The target is an abasic site processing protein from Alphaproteobacteria.

Target sequence: MCGRFTLYDLSKFNININYEFKPNFNISPGSSILILNENKLPIIINWGITANWSEKVKIFNSRSETLMVKKSFNNTKRCIFLANGYYEWKRIGQNKIPFYHFLSDEIMFFAGIYNDDGACIVTRESYSKINRIHSRQPVLLNYDNFNTWFDKTHDFECQFSIEMNIYEVSKSVNSVKNNSFKNIQKVKN

Starting nanobody, numbered sequentially along its chain: QVQLQESGGGLVQAGGSLRLSCAASGQTDSIDMMGWFRQAPGKEREFVALISRFDGNTYYADSVQGRFTISRDNAETTVYLQMNSLKPEDTAVYYCAAEVERTSYNPKDIDYWGQGTQVTVSS

In silico complex, binder last:
């Protein structure tokens, strides 16, 4: 459930913002987050789209496999989430073990959707190394395929080849109140 | 493929209690939201309650808030609906529902449904 990520080094993205940036090593659902809107401009929005049948329920993910057919997403625009990396938990019995996922340059773009209310991360079935951790992953973009994502009349199935780095981190990340650089430190063998 | 199996329905007098169970089996690792909808004769299927299997957050329809409690087992593959202070208006077929990730939880968009269990509340 692609539901935790980091954005601690905005300088890697070469964008200008008009507010004070604060590093976050544990961005959680319901937070205010930075996205690139349909015009590729940075905006702040809430992570979560209100369900159309309940004002209390927030939706944080949308599956790329069903995005075009689900009613809850009918009046959304495409956007891009900015991240340095993300967490996903591997279930081993009743244990949930957190793993940090990142690219070598610490730049990640998640495909997203948004409306006036909030934004969701678009997800897909996981591939390769990522599948060893969890069956779902964010749909990852790069500068070469932004326009393909924004073309809503075209099914987006393209994913660039990725050399994902993955390692176990401390369970301290489980608490959303823990916002420390230590959250992304590899646990000792 | 996920399969949902409900149990615990039945006939009860107004003011009574019932406990429904829904067990999920199969490829459940991506299922985050599980819960309950109900359908009375001649009416549309309506939301009752749901729980996130990952963080345990719960959500209720206004008509059942304070009377019904949704919970999960330690393995997070079974959800329960404790229904207290039952009213004749609660009479319906109760359906377990599950959705991959935290997406819409809209009855038109639900990924997996159980077969339903009848709850009948007599006056």
């Amino acid at each position: 459930m692609c539901g935790r990520f980091t954005l601690y080094d905005l300088s890697k993205f070469n964008i200008n913002i008009n507010y004070e940036f604060k590093p976050n090593f544990n961005i959680s659902p319901g937070s205010s987050i930075l996205i690139l809107n349909e015009n590729k401009l940075p905006i702040i929005i809430n992570w979560g789209i209100t369900a159309n049948w309940s004002e209390k329920v927030k939706i944080f993910n949308s599956r790329s496999e069903t995005l075009m057919v689900k009613k809850s997403f009918n009046n959304t625009k495409r956007c891009i989430f900015l991240a340095n990396g993300y967490y996903e938990w591997k279930r081993i019995g009743q244990n949930k073990i957190p793993f940090y996922h990142f690219l070598s340059d610490e730049i990640m773009f998640f495909a997203g959707i948004y409306n006036d209310d909030g934004a969701c991360i678009v997800t897909r079935e996981s591939y390769s190394k990522i599948n060893r951790i969890h069956s779902r992953q964010p749909v990852l973009l790069n500068y070469d395929n932004f326009n393909t994502w924004f073309d809503k009349t075209h099914d987006f199935e393209c994913q660039f080849s990725i050399e994902m780095n993955i390692y176990e981190v401390s369970k301290s990340v489980n608490s959303v109140k823990n916002n420390s650089f230590k959250n992304i430190q590899k646990v000792k063998n | 493929q996920v399969q949902l199996q409900e149990s615990g329905g039945g006939l009860v007098q107004a003011g009574g209690s019932l406990r429904l169970s829904c067990a999920a089996s199969g490829q459940t690792d991506s299922i985050d939201m599980m819960g309950w909808f109900r359908q009375a004769p001649g009416k549309e299927r309506e939301f009752v309650a749901l729980i996130s299997r990952f963080d345990g957050n719960t959500y209720y329809a206004d008509s059942v808030q304070g009377r019904f409690t949704i919970s999960r087992d330690n393995a997070e593959t079974t959800v329960y609906l404790q229904m207290n202070s039952l009213k004749p208006e609660d009479t319906a077929v109760y359906y377990c529902a599950a959705e991959v990730e935290r997406t819409s939880y809209n009855p038109k968009d639900i990924d997996y449904w159980g077969q339903g269990t009848q709850v009948t509340v007599s006056s």

All structures and effects described here are computational predictions, not measurements.

The first candidate tries R102→V, T103→I and D109→R in the binder's CDR3: a probable impairment relative to the starting design, which is the reference until a candidate beats it. In the reference, R102 hydrogen-bonds to the backbone of target K58, F60 and N61, while T103 and D109 both hydrogen-bond to target K70. The candidate has no reliable pose, so its new contacts are unknown, and no single edit can be blamed.

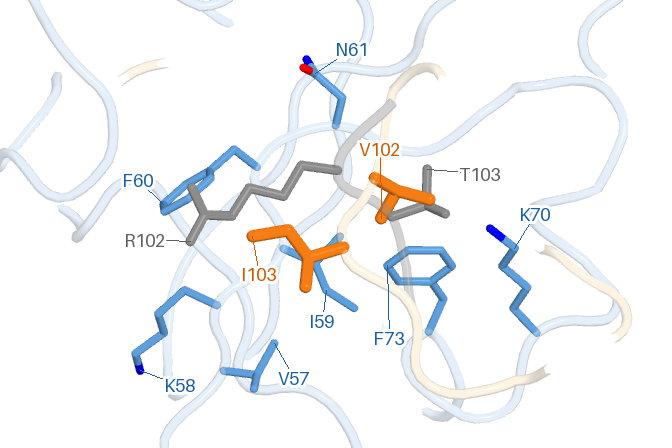
R102→V and T103→I near target K58, F60, N61 and K70, with old side chains gray, new ones orange and target residues blue. These views use one predicted model apiece and draw its polar contacts as dashes; the text follows the consensus of the predictions, so the two can differ.

Where N106→Y is made, the binder's predicted affinity slips. N106, in CDR3, rests against target W53. The tyrosine version cannot be placed with confidence, perhaps because the ring needs more room than the small amide.

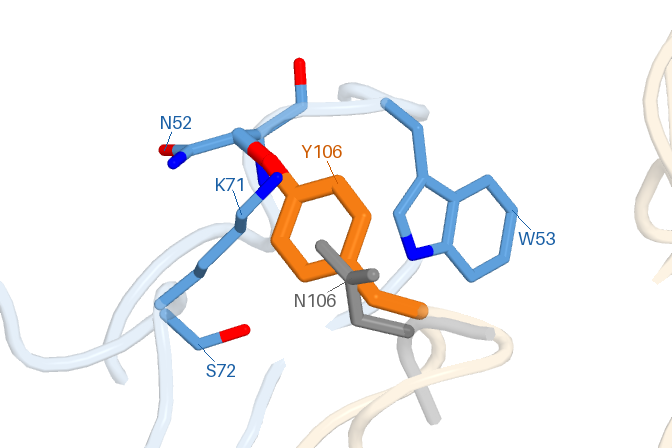
N106→Y beside target N52, W53 and S72.

For S104→W in CDR3, the computed call is worse. S104 hydrogen-bonds to target W53 through its backbone, which tryptophan could also do in principle. No dependable complex emerges, so the added bulk may disturb the loop.

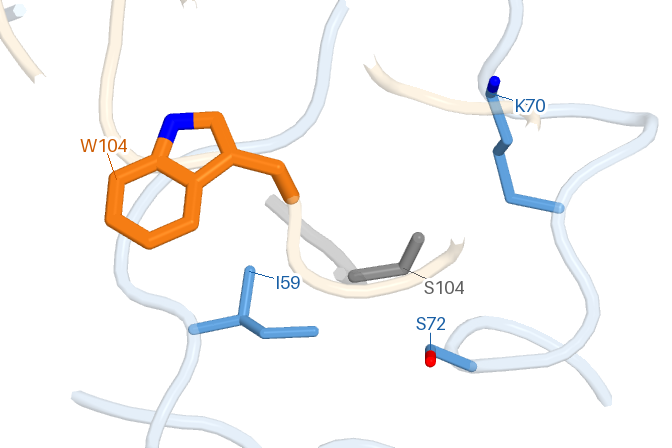
S104→W with target I59, K70 and S72.

With E101→S, S104→N and D109→E included, the binder is expected to underperform the reference. E101, in CDR3, forms a salt bridge with target R136 and a hydrogen bond with target T123. Serine cannot supply that charge, a plausible cost, but the pose is uncertain and the other edits may contribute.

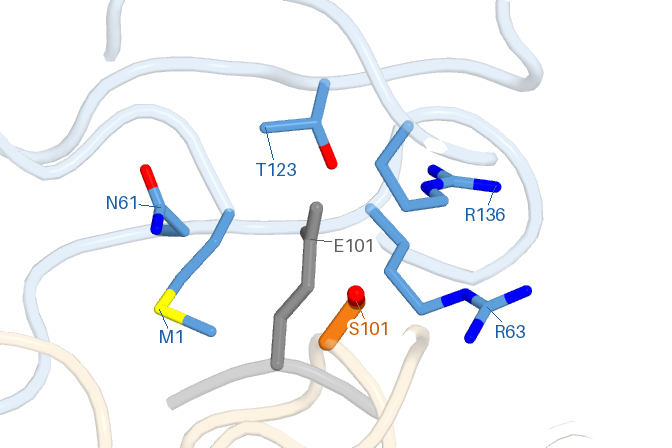
E101→S among target N61, R63, T123 and R136.

Y59→E, in CDR2, likely disfavors complex formation. The tyrosine ring lies against target K56 and V57. Glutamate could in theory pair with the lysine, but no convincing pose results, suggesting that the ring's packing is worth more.

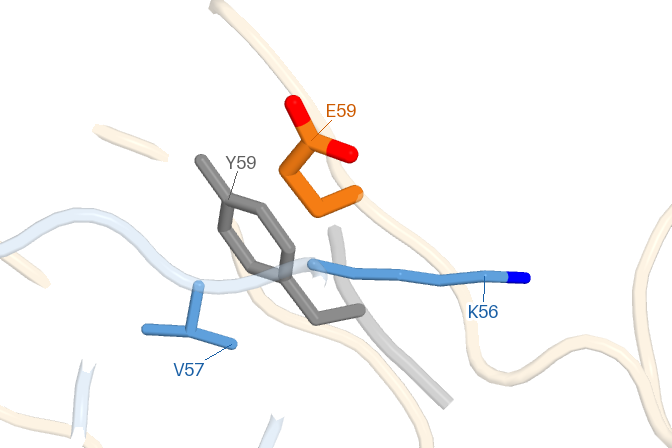
Y59→E next to target K56 and V57.

Together, D32→F, V100→A and D111→N seem to hurt predicted binding. D32 in CDR1 touches target M1; in CDR3, V100 lies against target R63 and R136, and D111 forms a salt bridge with R63. The new geometry is unresolved, though lost packing and lost charge could both matter.

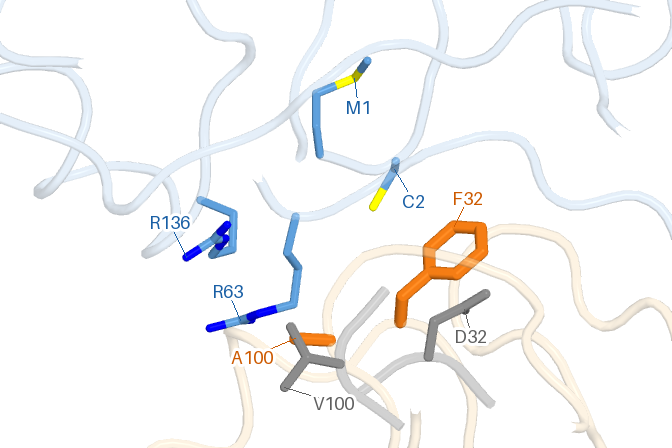
D32→F and V100→A with target M1, R63 and R136.

Y105→H in CDR3 is a probable impairment against this target. Y105 leans on target W53 and hydrogen-bonds to it through the backbone. The smaller, more polar histidine may pack less well, although there is no trustworthy pose to check.

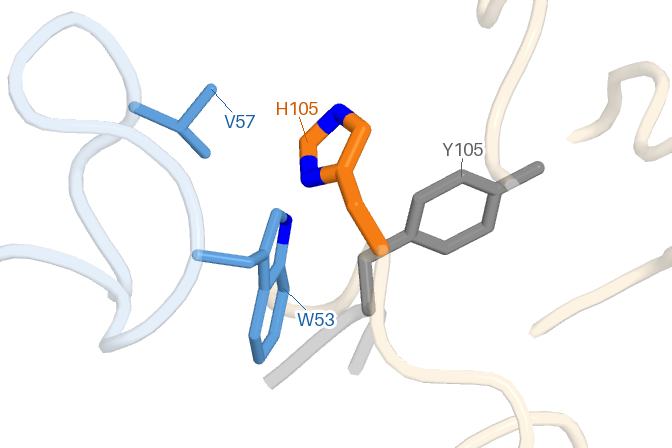
Y105→H near target W53 and V57.

Where S30→R, F54→L and S104→T are made, modelled affinity drops. S30 in CDR1 sits against target R136, F54 in CDR2 against target M1 and W89, and S104 bonds to target W53. Charge repulsion, a lost aromatic ring and a branched side chain in CDR3 are all possible causes, which the uncertain structure cannot separate.

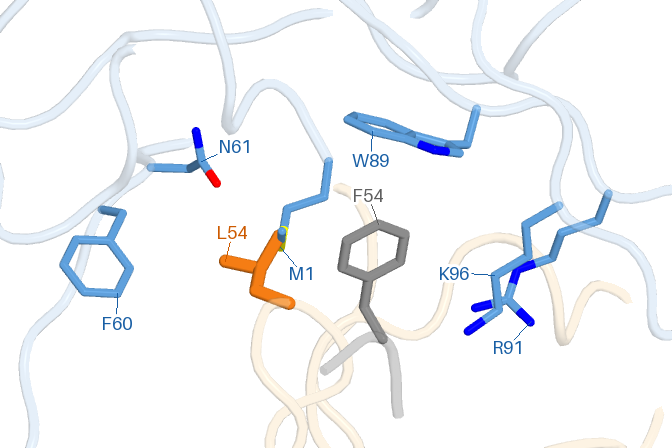
F54→L, overlaid on the reference pose, with target M1, W89 and K96.

For Y105→Q, N106→L and D109→R, the predicted call is worse. Y105 and N106 both contact target W53, and D109 contacts target K70. No clear binding mode appears; removing the ring or putting a positive charge beside the lysine might be responsible.

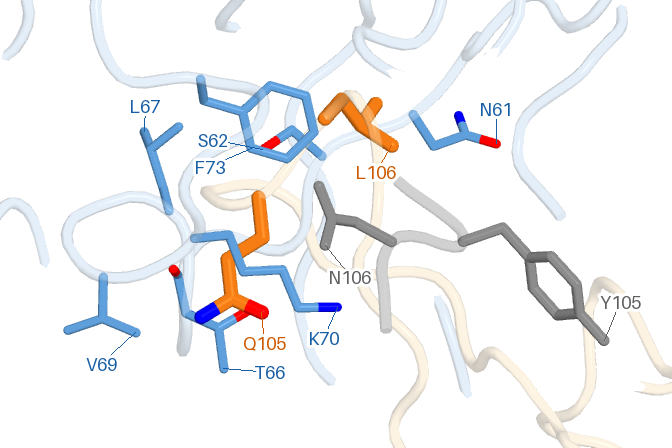
Y105→Q and N106→L, overlaid on the reference pose, with target N61, K70 and F73.

With F54→H alone, the binder is expected to trail the reference. Besides packing against target M1 and W89, F54 makes a backbone hydrogen bond to target K96. The candidate's placement is unreliable, but methionine and tryptophan plausibly prefer a nonpolar ring as their neighbor.

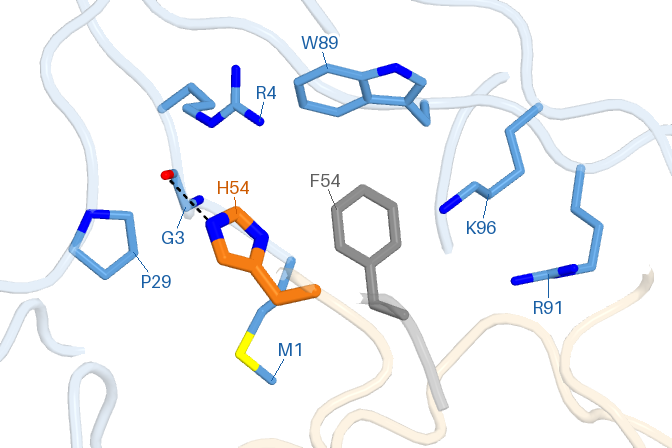
F54→H among target M1, W89, R91 and K96.

S30→Y likely works against complex formation. The small CDR1 serine fits against target R136. Tyrosine can stack on arginine, yet no credible pose emerges here, so space may be limited.

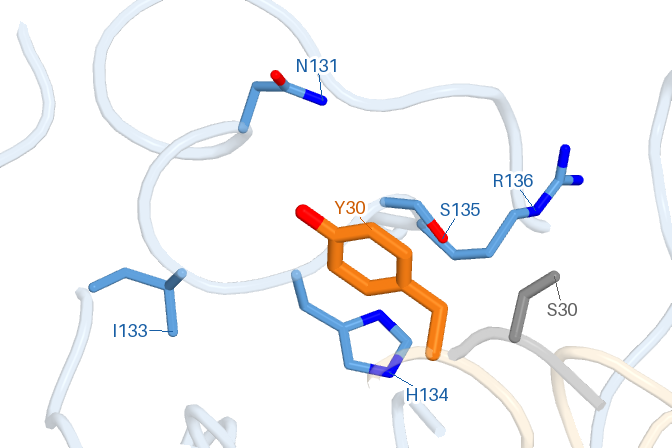
S30→Y beside target H134, S135 and R136.

The combination of V100→W, E101→Y and D109→W appears to weaken modelled binding. The original residues engage target R63, T123, R136 and K70, while the replacements cannot be located reliably. Three large aromatics may crowd CDR3, and tyrosine cannot keep the salt bridge to R136.

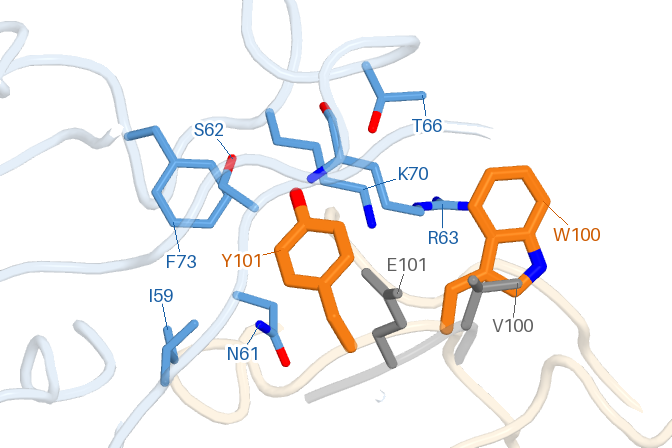
V100→W and E101→Y, overlaid on the reference pose, with target N61, R63 and K70.

S104→A, made on the still unchanged starting design, is a probable improvement, and a large one. Alanine keeps the backbone hydrogen bond to target W53. Elsewhere, framework F37 and F47 gain packing against target W53 and S54 respectively, and binder E101 gains a salt bridge to target R63. Binder D29, S30 and E99 lose their respective contacts with target S135, R136 and K70. A small nonpolar residue may let the loop settle differently, though its own contact does not explain the gain. This candidate becomes the reference.

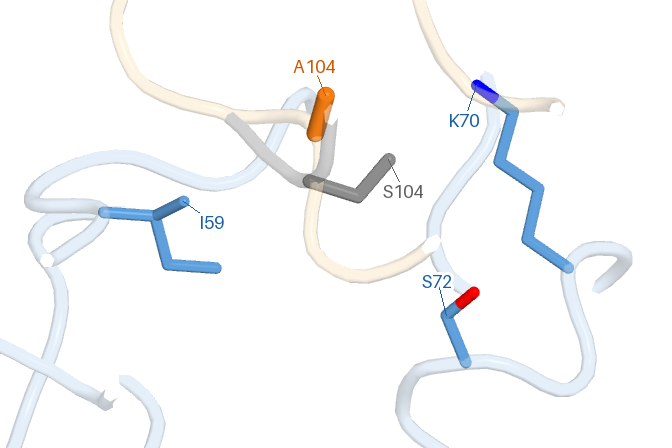
S104→A with target I59, K70 and S72.

Where E101→D is added, predicted affinity falls sharply. In the new reference, E101 bridges target R63 and R136 and hydrogen-bonds to target T123. Aspartate keeps the charge but is one carbon shorter, and it gives no reliable pose. Reach may matter while the rest of the loop stays as it is. The edit is dropped.

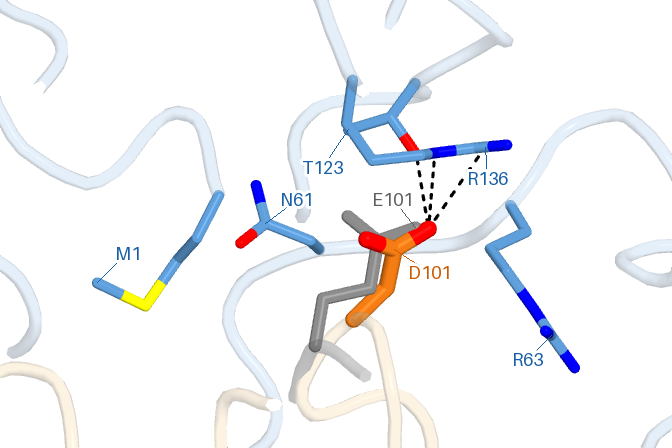
E101→D among target R63, T123 and R136.

For E101→D together with T103→S and P107→I, the computed call is better. D101 keeps the bonds to target T123 and R136, but not the bridge to target R63. T103 packs against target N61, whereas S103 only grazes that area, and I107 contacts target W53 as proline does. Binder D29 and S30 regain target S135 and R136, while binder L50 and R102 lose packing against target V57 and I59. Since E101→D alone fares badly, one or both companion edits presumably adjust CDR3 to suit the shorter acid. All three carry forward into the reference.

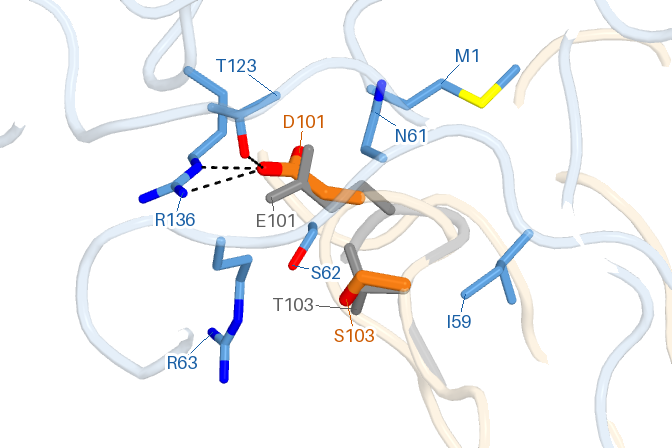
E101→D and T103→S with target N61, R63, T123 and R136.

As long as D29→S, D101→K and S103→Y are included, the binder is predicted to fall far behind the reference. D29 in CDR1 hydrogen-bonds to target H134 and S135, D101 pairs with target R136, and S103 makes only light contact. The pose is undetermined, but lysine facing arginine is a likely liability, and the other edits could cost bonds or add crowding.

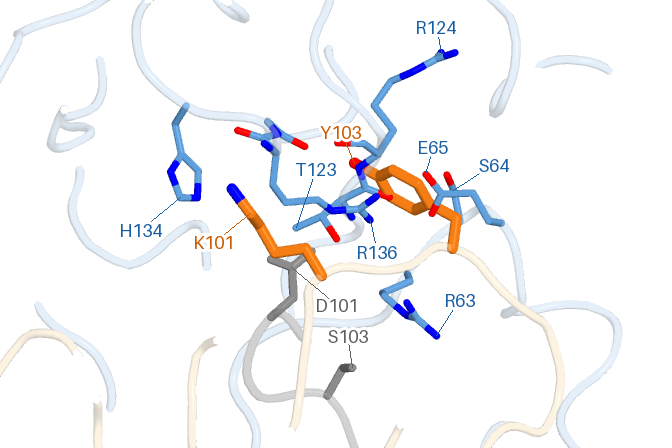
D101→K and S103→Y, overlaid on the reference pose, with target R63, T123 and R136.

E99→L in CDR3 likely leaves complex formation about the same. E99 only brushes target I59. Leucine instead packs against target W53, and binder S103 settles onto target N61. These contacts bring no clear predicted benefit, so the edit is not kept.

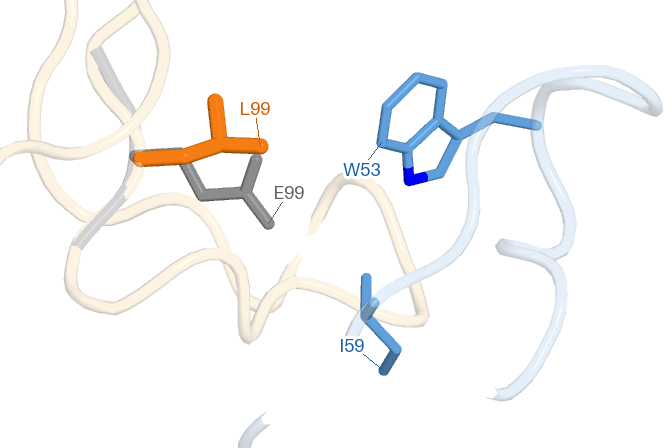
E99→L near target W53 and I59.

The best design carries E101→D, T103→S, S104→A and P107→I. Its interface is modelled with confidence, and it is predicted to bind far better than the starting nanobody.

Final sequence: QVQLQESGGGLVQAGGSLRLSCAASGQTDSIDMMGWFRQAPGKEREFVALISRFDGNTYYADSVQGRFTISRDNAETTVYLQMNSLKPEDTAVYYCAAEVDRSAYNIKDIDYWGQGTQVTVSS

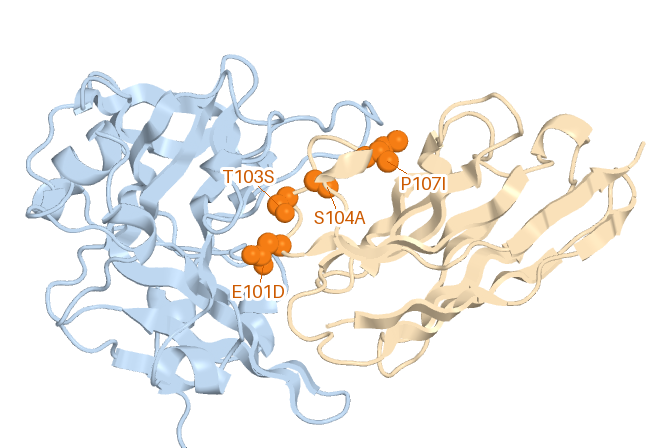
The final complex, with the target pale blue, the binder pale orange, and the side chains from E101→D, T103→S, S104→A and P107→I as orange spheres.

The predictions favor a binder that meets this target's basic residues with acids: binder D101 with target R136, D111 with target R63, D62 with target K56, and E76 with target R91 and K96. They also favor nonpolar packing around target W53, supplied by binder F37, F47, L50 and I107. Binder R102 holds the target backbone at K58 and F60, and binder D29 hydrogen-bonds to target H134 and S135.

Single edits support keeping the binder's aromatics: F54 against target W89, Y59 against target V57, and Y105, which ends up against target I49 through N52, S72 and F73. Alanine is the favored residue among those tried at binder position 104. Position 101 appears to need an acid, with aspartate favored only in the candidate that also has S103 and I107. The predictions disfavor large aromatics at binder positions 30, 104 and 106 and, on the weaker evidence of combined edits, new positive charges facing target R136 or K70.